# A nanobody against a bacterial NIPSNAP domain protein

The target was a bacterial NIPSNAP domain-containing protein. All structures and binding outcomes here were computed, not measured.

Target sequence: MVVERLVFQVKYGKDLVSVAKKGEKIFTKHGYRPGRVLTDLTGDMFTVVWENEWENLAEFEKMRQRMFDIPEFHSWFAEMEAVTEHGHRELWNVE

Starting nanobody (VHH): QVQLVESGGGSVQAGGSLRLSCVASGDTFLIFTLGWFRQAPGKEREGVAALNIFSGKTYYADSVKGRFTVSLDNAKNTVYLQMNSLKPEDTALYYCAASLRFFSKPLRPSSYDYWGQGTQVTVSA

Here is the predicted structure of the unmutated complex.
Amino acid sequence: MVVERLVFQVKYGKDLVSVAKKGEKIFTKHGYRPGRVLTDLTGDMFTVVWENEWENLAEFEKMRQRMFDIPEFHSWFAEMEAVTEHGHRELWNVE
Amino acid sequence: QVQLVESGGGSVQAGGSLRLSCVASGDTFLIFTLGWFRQAPGKEREGVAALNIFSGKTYYADSVKGRFTVSLDNAKNTVYLQMNSLKPEDTALYYCAASLRFFSKPLRPSSYDYWGQGTQVTVSA
Repeated sequence: MVVERLVFQVKYGKDLVSVAKKGEKIFTKHGYRPGRVLTDLTGDMFTVVWENEWENLAEFEKMRQRMFDIPEFHSWFAEMEAVTEHGHRELWNVE
Repeated sequence: QVQLVESGGGSVQAGGSLRLSCVASGDTFLIFTLGWFRQAPGKEREGVAALNIFSGKTYYADSVKGRFTVSLDNAKNTVYLQMNSLKPEDTALYYCAASLRFFSKPLRPSSYDYWGQGTQVTVSA
């Protein structure tokens, strides 16, 4: 089991949470498990964390390749770019 | 970890063409953006072209727009830089770079996490 943690700093005045939840609908439409969207309670303001679970690293890699071929992800990606100041991905093993 | 190896550099006359290749290996599934940079003697490293691997969106420096094309062969983990209508001012050491960060400025060197060793391009008048 692999946990993917996407950490975003939101552009001033933008609503990244809504766009991330739109992305979750695209993922579930294509047969992937929904993740969860978290916002800062403490720590750096305007932080959104989007956590997803994958059976293993190979399944995560397959999803990444598939995203190239799904037009809905391309348009959604443009929406994410419009609301994101910067971000990064973390991958964690579940022990 | 990501490793990047450039190839395809060389010497060409002004007006000629070259195609650079960069093969990525290691944890390539982590890559968000692939970029091409260049550094001429006595100058700072500058962004030339970049490609987002999710959307296919491309970015170009004004000085190369319309002459250079960045592309990706995802099956081969290879990014290309097609350079047409080359000018003497395009002479530089060209670097491939990979960013794992989301939506950082794609033509800024500071946005990139991994770098190749570079391949020399020389354009004679």

Numbering is sequential along each chain, with no antibody scheme. Each trial mutated the template, the best design up to that point, and was compared with it.

In the starting model, the nanobody's CDR1 placed Phe29 against target Leu57, Phe60 and Glu61, and Phe32 against target Phe77. In CDR2, Ile53 rested on target Phe68 and Phe54 on target Arg64, Met67 and Phe77, while Lys57 and Tyr59 made polar contacts with target Glu81. Framework Leu72 and Asn74 also leaned on target Phe68. From CDR3, Phe102 lay across the target's strands, pairing its backbone with Gly87, and Phe103 met target Phe77, Met80, Glu81 and Thr84.

## Trial 1: I53V

Shortening CDR2 Ile53 with I53V was predicted to strengthen binding. Valine gave up isoleucine's contact with target Phe68 but hydrogen-bonded through its backbone to target Arg64. Binder Phe54 gained a backbone bond with Phe68, and binder Ser55 one with target His74, although CDR1 lost its bonds to Arg64. The smaller side chain may have let CDR2 settle more favorably. This design became the template.

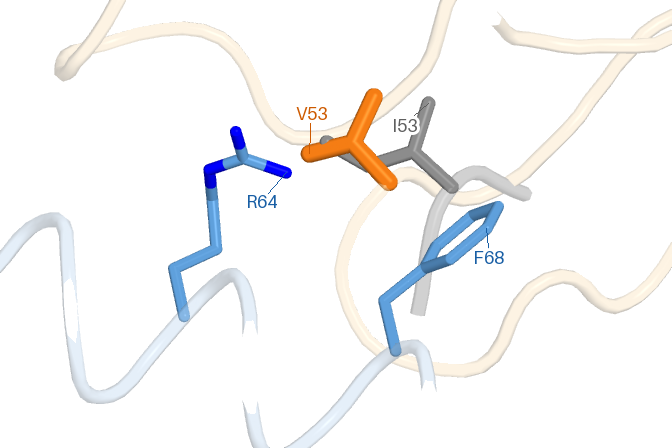
I53V near target Arg64 and Phe68, with the old side chain gray, the new one orange and target residues blue. Throughout, dashed lines are the polar contacts of just the one model drawn; a bond that most other predictions lack is treated as absent in the text.

## Trial 2: V53R + F103L + R108D

V53R + F103L + R108D was predicted to weaken binding sharply, leaving no reliable bound arrangement. Binder Phe103 had covered target Phe77, Met80, Glu81 and Thr84, whereas binder Arg108 had no stable contact. Losing the ring or placing a positive charge near target Arg64 could have hurt, but the effects were inseparable.

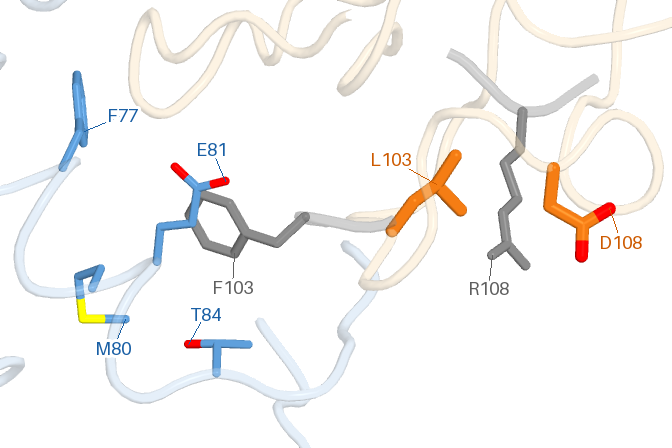
F103L and R108D, shown with target Phe77, Met80, Glu81 and Thr84.

## Trial 3: G56L

The CDR2 mutation G56L was predicted to weaken binding. Glycine had grazed target Phe68, and leucine found no lasting partner. CDR1 regained its bonds to target Arg64, but binder Val53 and Phe54 lost their backbone bonds, suggesting that the added bulk unsettled this version of the loop.

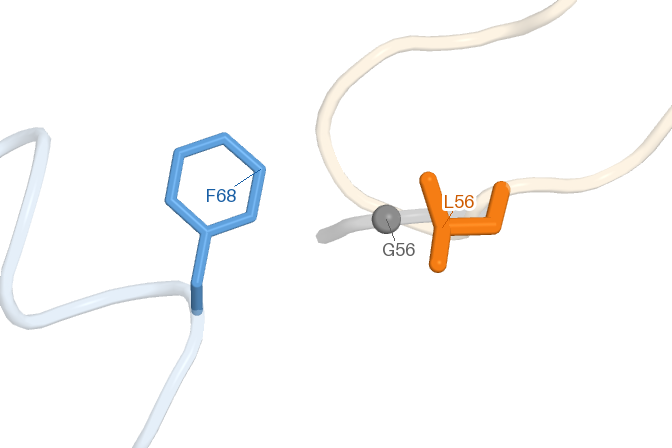
G56L beside target Phe68.

## Trial 4: N52R + F54G + S99A

Predicted binding weakened greatly with N52R + F54G + S99A. Binder Arg52 formed a salt bridge with target Glu81, replacing asparagine's contact with target Phe77. Gly54 bonded to target His74 but surrendered phenylalanine's broad packing, and position 99 stayed clear of the target. The salt bridge evidently could not offset the combined changes.

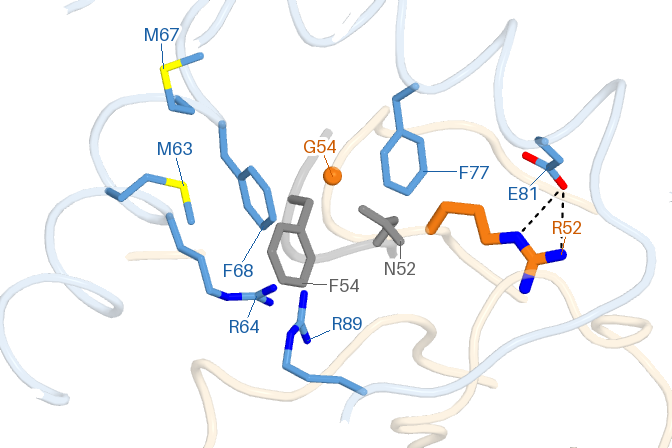
F54G and N52R, with target residues including Arg64, Met67, Phe77 and Glu81.

## Trial 5: F29R + L51F + F102M

Together, F29R + L51F + F102M were predicted to weaken binding severely, and no convincing complex emerged. Binder Phe29 had sat on target Leu57, Phe60 and Leu91, Leu51 on target Phe68, and Phe102 on the target's strands. Arginine seems poorly suited to the first, greasy patch, but all three loops changed at once.

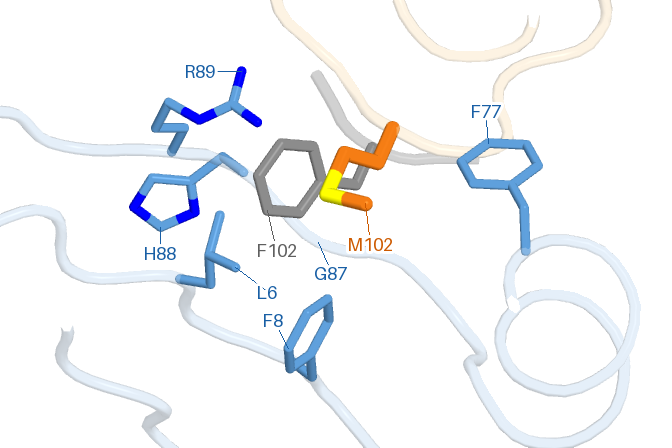
F102M with target Leu6, Phe8, Phe77, Gly87, His88 and Arg89.

## Trial 6: N52S

On its own, N52S was predicted to weaken binding. Binder Asn52 had rested against target Phe77, which the shorter serine only brushed. The backbone bonds from binder Val53 to target Arg64 and from binder Phe54 to target Phe68 also disappeared, so asparagine may have supported that loop arrangement.

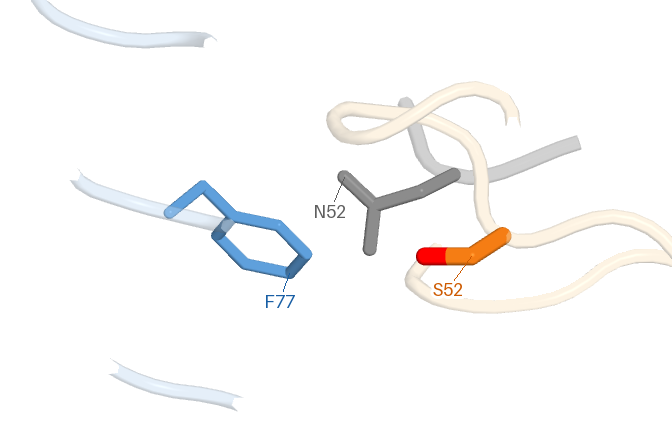
N52S beside target Phe77.

## Trial 7: R101H + F102Q + F103A

The CDR3 mutations R101H + F102Q + F103A were predicted to weaken binding drastically, and the nanobody could not be placed with confidence. Binder Arg101 had only skimmed target Gly87, but the phenylalanines had spanned the strands and neighboring helix. Polar glutamine and small alanine probably offered too little hydrophobic surface.

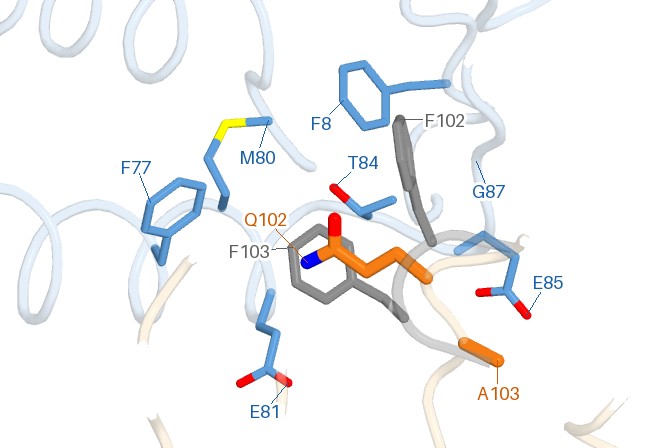
F102Q and F103A, with target residues including Phe8, Phe77, Met80 and Gly87.

## Trial 8: V53L + F102V + F103N

V53L + F102V + F103N was also predicted to weaken binding greatly, with no dependable docking. Both CDR3 rings were again removed, this time for a short branched residue and a polar one. Their lost packing is a plausible cause, though the CDR2 mutation near target Arg64 may have contributed.

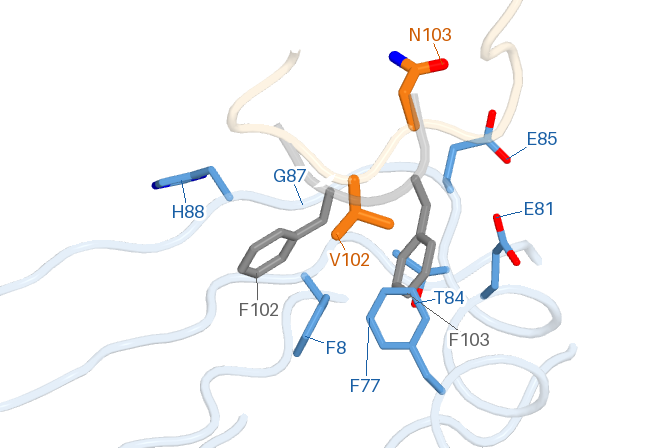
F102V and F103N, with target residues including Phe8, Phe77, Thr84 and Gly87.

## Trial 9: F102L

With F102L, binding was predicted to strengthen. Leucine kept phenylalanine's contacts with target Leu6, Phe8, Gly87, His88 and Arg89, including the backbone pairing with Gly87. Binder Phe103 now also reached target Phe8, and binder Tyr59 packed against target Glu81. Leucine apparently filled the site while leaving its neighbor more room. The mutation joined I53V in the template.

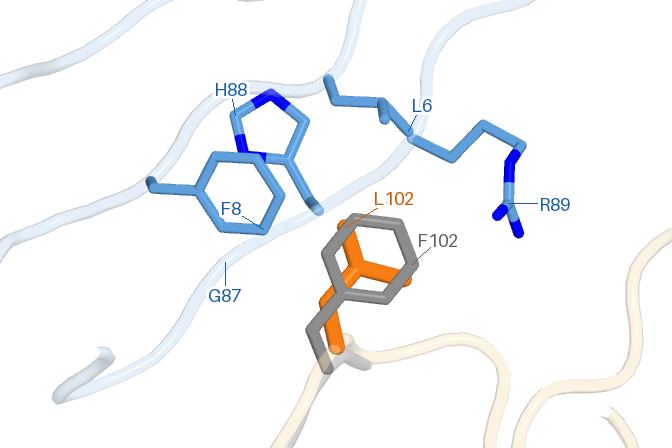
F102L against target Leu6, Phe8, Gly87, His88 and Arg89.

## Trial 10: F54I + S55M + G56N

Rebuilding CDR2 with F54I + S55M + G56N was predicted to weaken binding. Binder Ile54 retained target Arg64, Met67 and Phe77 but lost Phe60, Arg89 and the backbone bond to Phe68. Met55 spread over target Met67, Phe73, His74 and Phe77 without serine's bond to His74, and Asn56 met target Phe68. The extra packing seemingly failed to repay the lost contacts and hydrogen bonds.

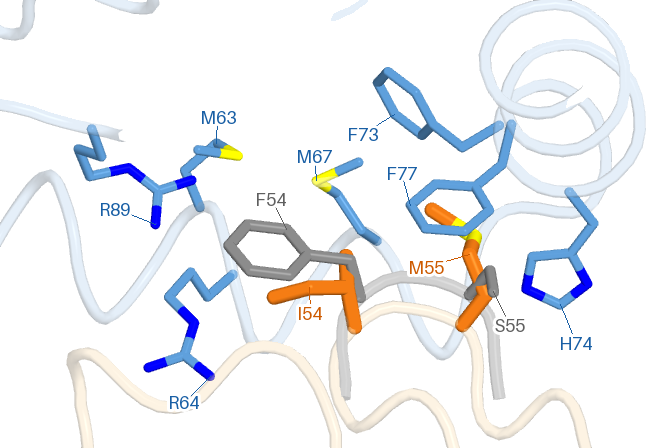
F54I and S55M, with target residues including Arg64, Met67, His74 and Phe77.

## Trial 11: V53Y

V53Y left predicted binding about the same. Binder Tyr53 kept the backbone bond to target Arg64 and added packing against it. The position therefore seemed able to accommodate a large neutral ring, without clear benefit. The template kept valine.

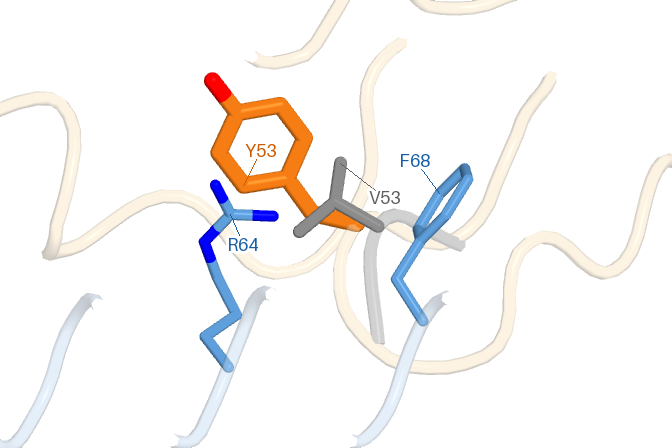
V53Y near target Arg64 and Phe68.

## Trial 12: N52D + G56F + Y59H

N52D + G56F + Y59H was predicted to weaken binding substantially. Binder Asp52 still touched target Phe77 and Phe56 reached target His74, but His59 lost tyrosine's hydrogen bond and packing with target Glu81. Backbone bonds from binder residues 53 to 55 vanished too. Those losses, or an acid introduced near Glu81, could explain the result.

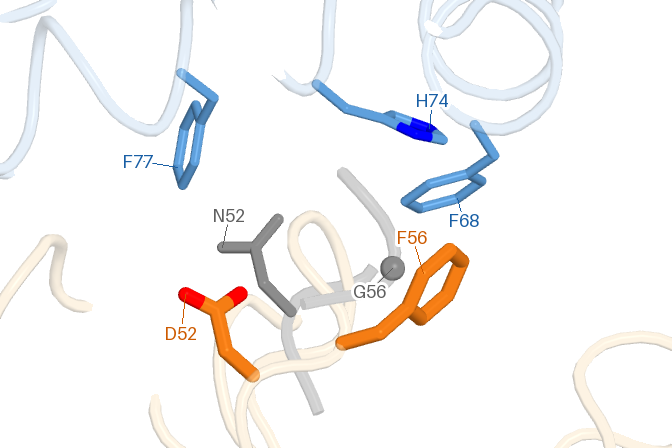
N52D and G56F with target Phe68, His74 and Phe77.

## Trial 13: G56L

Repeated on the template carrying Leu102, G56L was again predicted to weaken binding. This time leucine did lie against target Phe68, which glycine had hardly reached. Binder Val53 and Phe54 nevertheless lost their backbone bonds as before, suggesting that the contact came at the expense of the loop's fit.

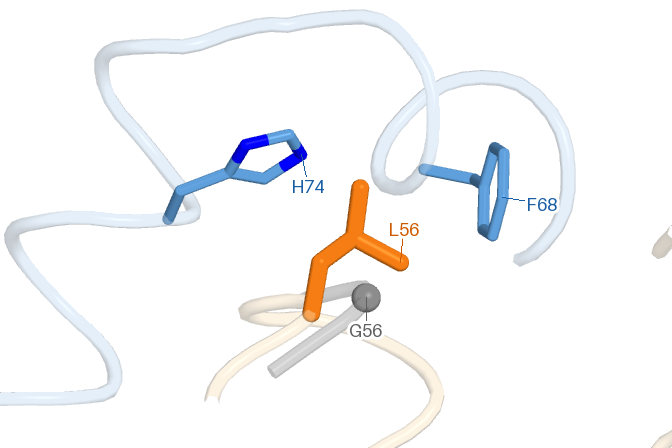
G56L near target Phe68 and His74.

## Trial 14: F103H

The single mutation F103H was predicted to weaken binding dramatically. Binder Phe103 had nestled among target Phe8, Phe77, Met80, Glu81 and Thr84. Histidine left that site for target His86, and the nanobody shifted. A smaller, polar ring appeared to be a poor substitute in this largely hydrophobic pocket.

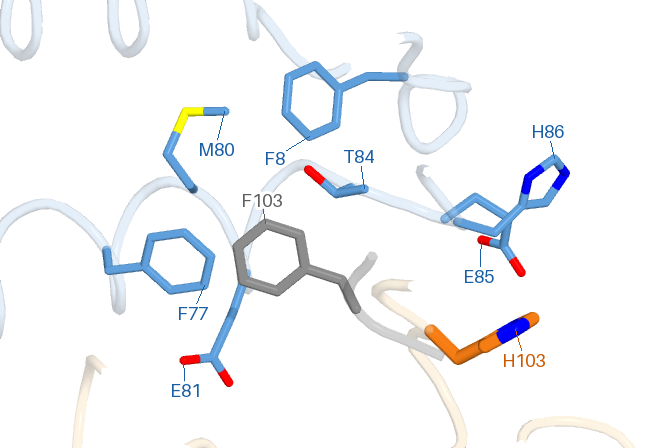
F103H with target residues including Phe8, Phe77, Met80 and His86.

## Trial 15: V53D

Introducing an acid with V53D was predicted to weaken binding strongly. Binder Asp53 formed a salt bridge with target Arg64 in place of valine's backbone bond. Meanwhile, binder Phe32 left target Phe77, Phe54 lost its bond to target Phe68, and Ser55 stopped packing against target His74. Desolvating the charge and disturbing its neighbors may have cost more than the bridge returned.

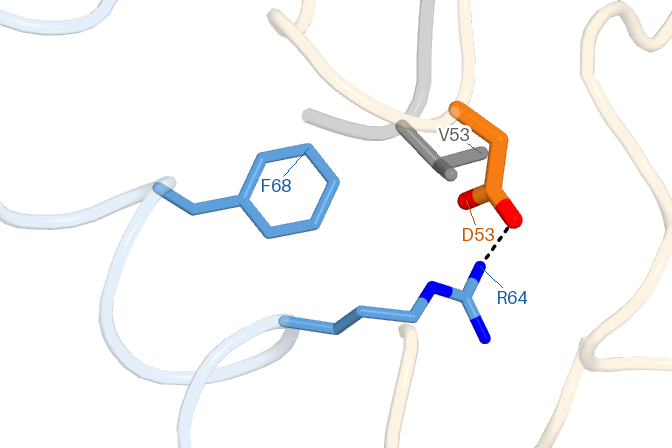
V53D near target Arg64 and Phe68.

## Trial 16: N52S + F54G + G56L

Combining N52S + F54G + G56L was predicted to strengthen binding. Binder Ser52 traded asparagine's contact with target Phe77 for a hydrogen bond to target Glu81. Gly54 gave up the ring's packing and bonded through its backbone to target His74, while Leu56 covered target Phe68 and His74. In CDR1, Phe29 regained target Glu61 and Arg64, and Phe32 reached target Arg89.

N52S and G56L had each scored worse alone, and F54G had been part of an unfavorable set. Flexible glycine at position 54 may have allowed a new loop shape that suited serine and leucine, though no trial tested F54G alone. All three entered the template.

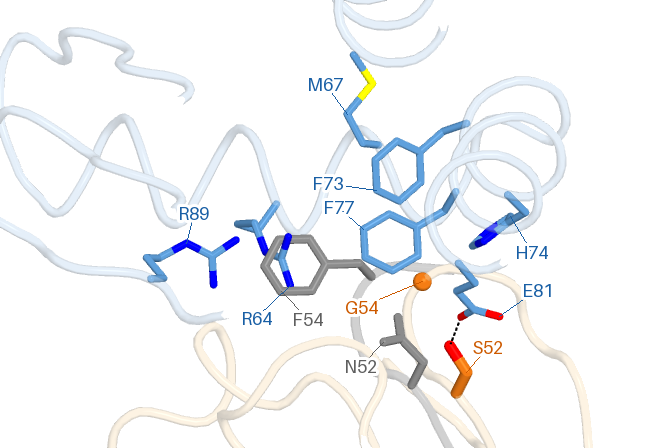
F54G and N52S, with target residues including Arg64, His74, Phe77 and Glu81.

## Trial 17: F29E

In CDR1, F29E was predicted to weaken binding by a wide margin. Glutamate kept the backbone bond to target Arg64 but lost the ring's contacts with target Leu57 and Phe60, and brought a like charge close to target Glu61. Binder Leu30 moved onto Phe60, apparently too little to compensate for lost packing and probable repulsion.

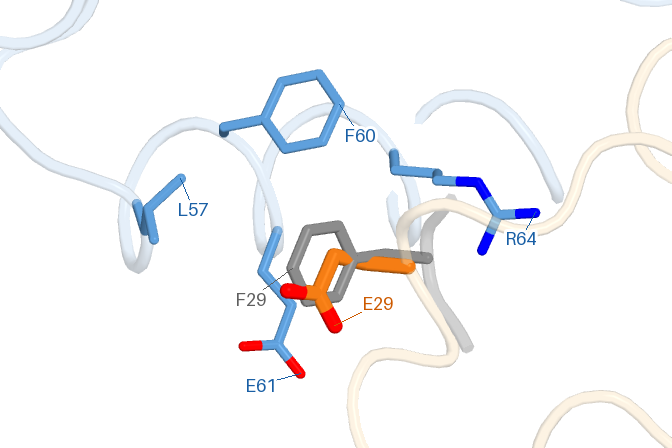
F29E with target Leu57, Phe60, Glu61 and Arg64.

## Trial 18: L30V

Although chemically conservative, L30V was predicted to weaken binding greatly. Binder Leu30 had lightly touched target Phe60, Arg89 and Leu91, and valine still grazed the latter two. So small a change in contacts does not explain the result.

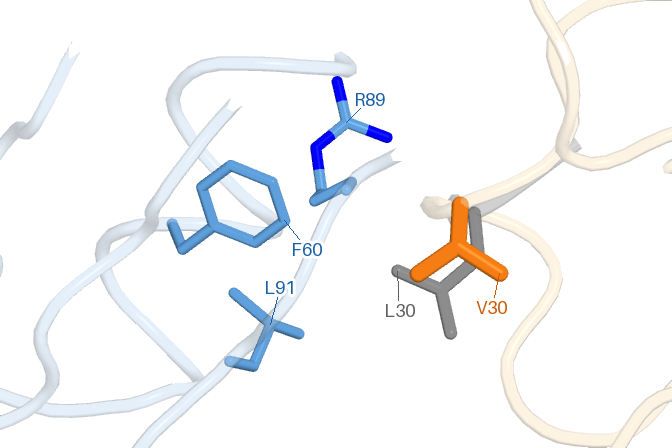
L30V near target Phe60, Arg89 and Leu91.

## Trial 19: K57R

Predicted binding was essentially unchanged by K57R. Binder Lys57 had only marginal contact with target Glu81, and arginine merely brushed that residue and Ala78. Binder Phe103 lost its contact with Glu81. Either positive side chain seemed acceptable at this edge, and the template kept lysine.

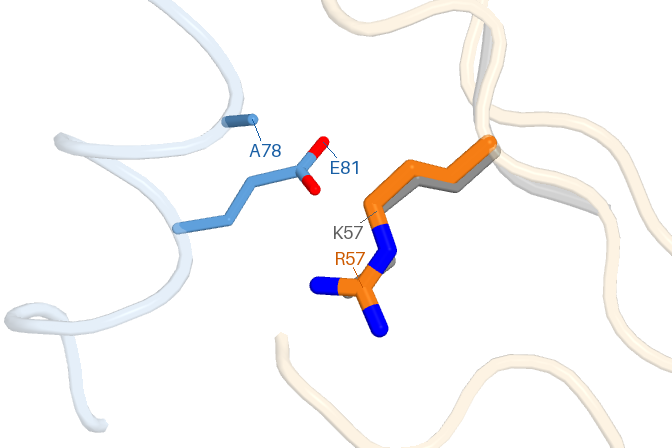
K57R near target Ala78 and Glu81.

## The final design

The best design came from trial 16 and carried N52S + I53V + F54G + G56L + F102L. It was predicted to bind far more strongly than the start, with a confidently modelled interface.

Final sequence: QVQLVESGGGSVQAGGSLRLSCVASGDTFLIFTLGWFRQAPGKEREGVAALSVGSLKTYYADSVKGRFTVSLDNAKNTVYLQMNSLKPEDTALYYCAASLRLFSKPLRPSSYDYWGQGTQVTVSA

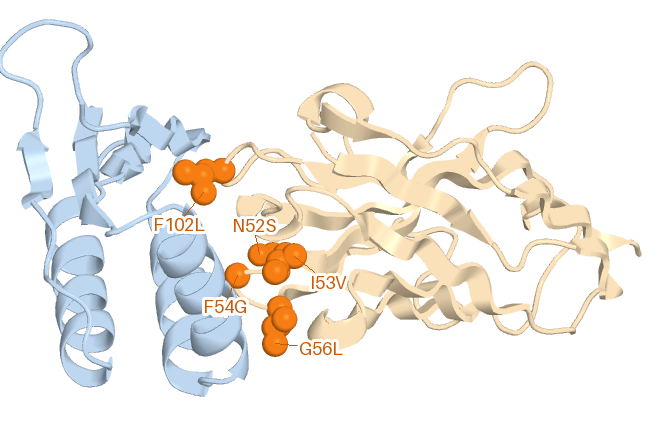
The final complex, with the target pale blue, the nanobody pale orange and side chains that differ from the start as orange spheres.

## What this target wants from a binder

The predictions favor hydrophobic side chains across the target's helices and strands. Binder Phe103 suits the pocket lined by target Phe8, Phe77 and Met80, and Phe29 suits target Leu57 and Phe60. At position 102, leucine is favored over phenylalanine, with its backbone paired to target Gly87. Leu30 is worth keeping, for reasons the contacts leave unclear.

In CDR2, the predictions favor Ser52, Gly54 and Leu56 as a set. Binder Ser52 and Ser55 hydrogen-bond to target Glu81, and Gly54 to target His74. Val53 and Leu56 join framework Leu72 and Asn74 around target Phe68.

The predictions argue against an acid at binder position 29 or 53, a polar replacement for Phe103, and stripping hydrophobic bulk from positions 102 and 103 together. A new salt bridge did not ensure better predicted binding, and a mutation that was unfavorable alone could still suit a reshaped loop.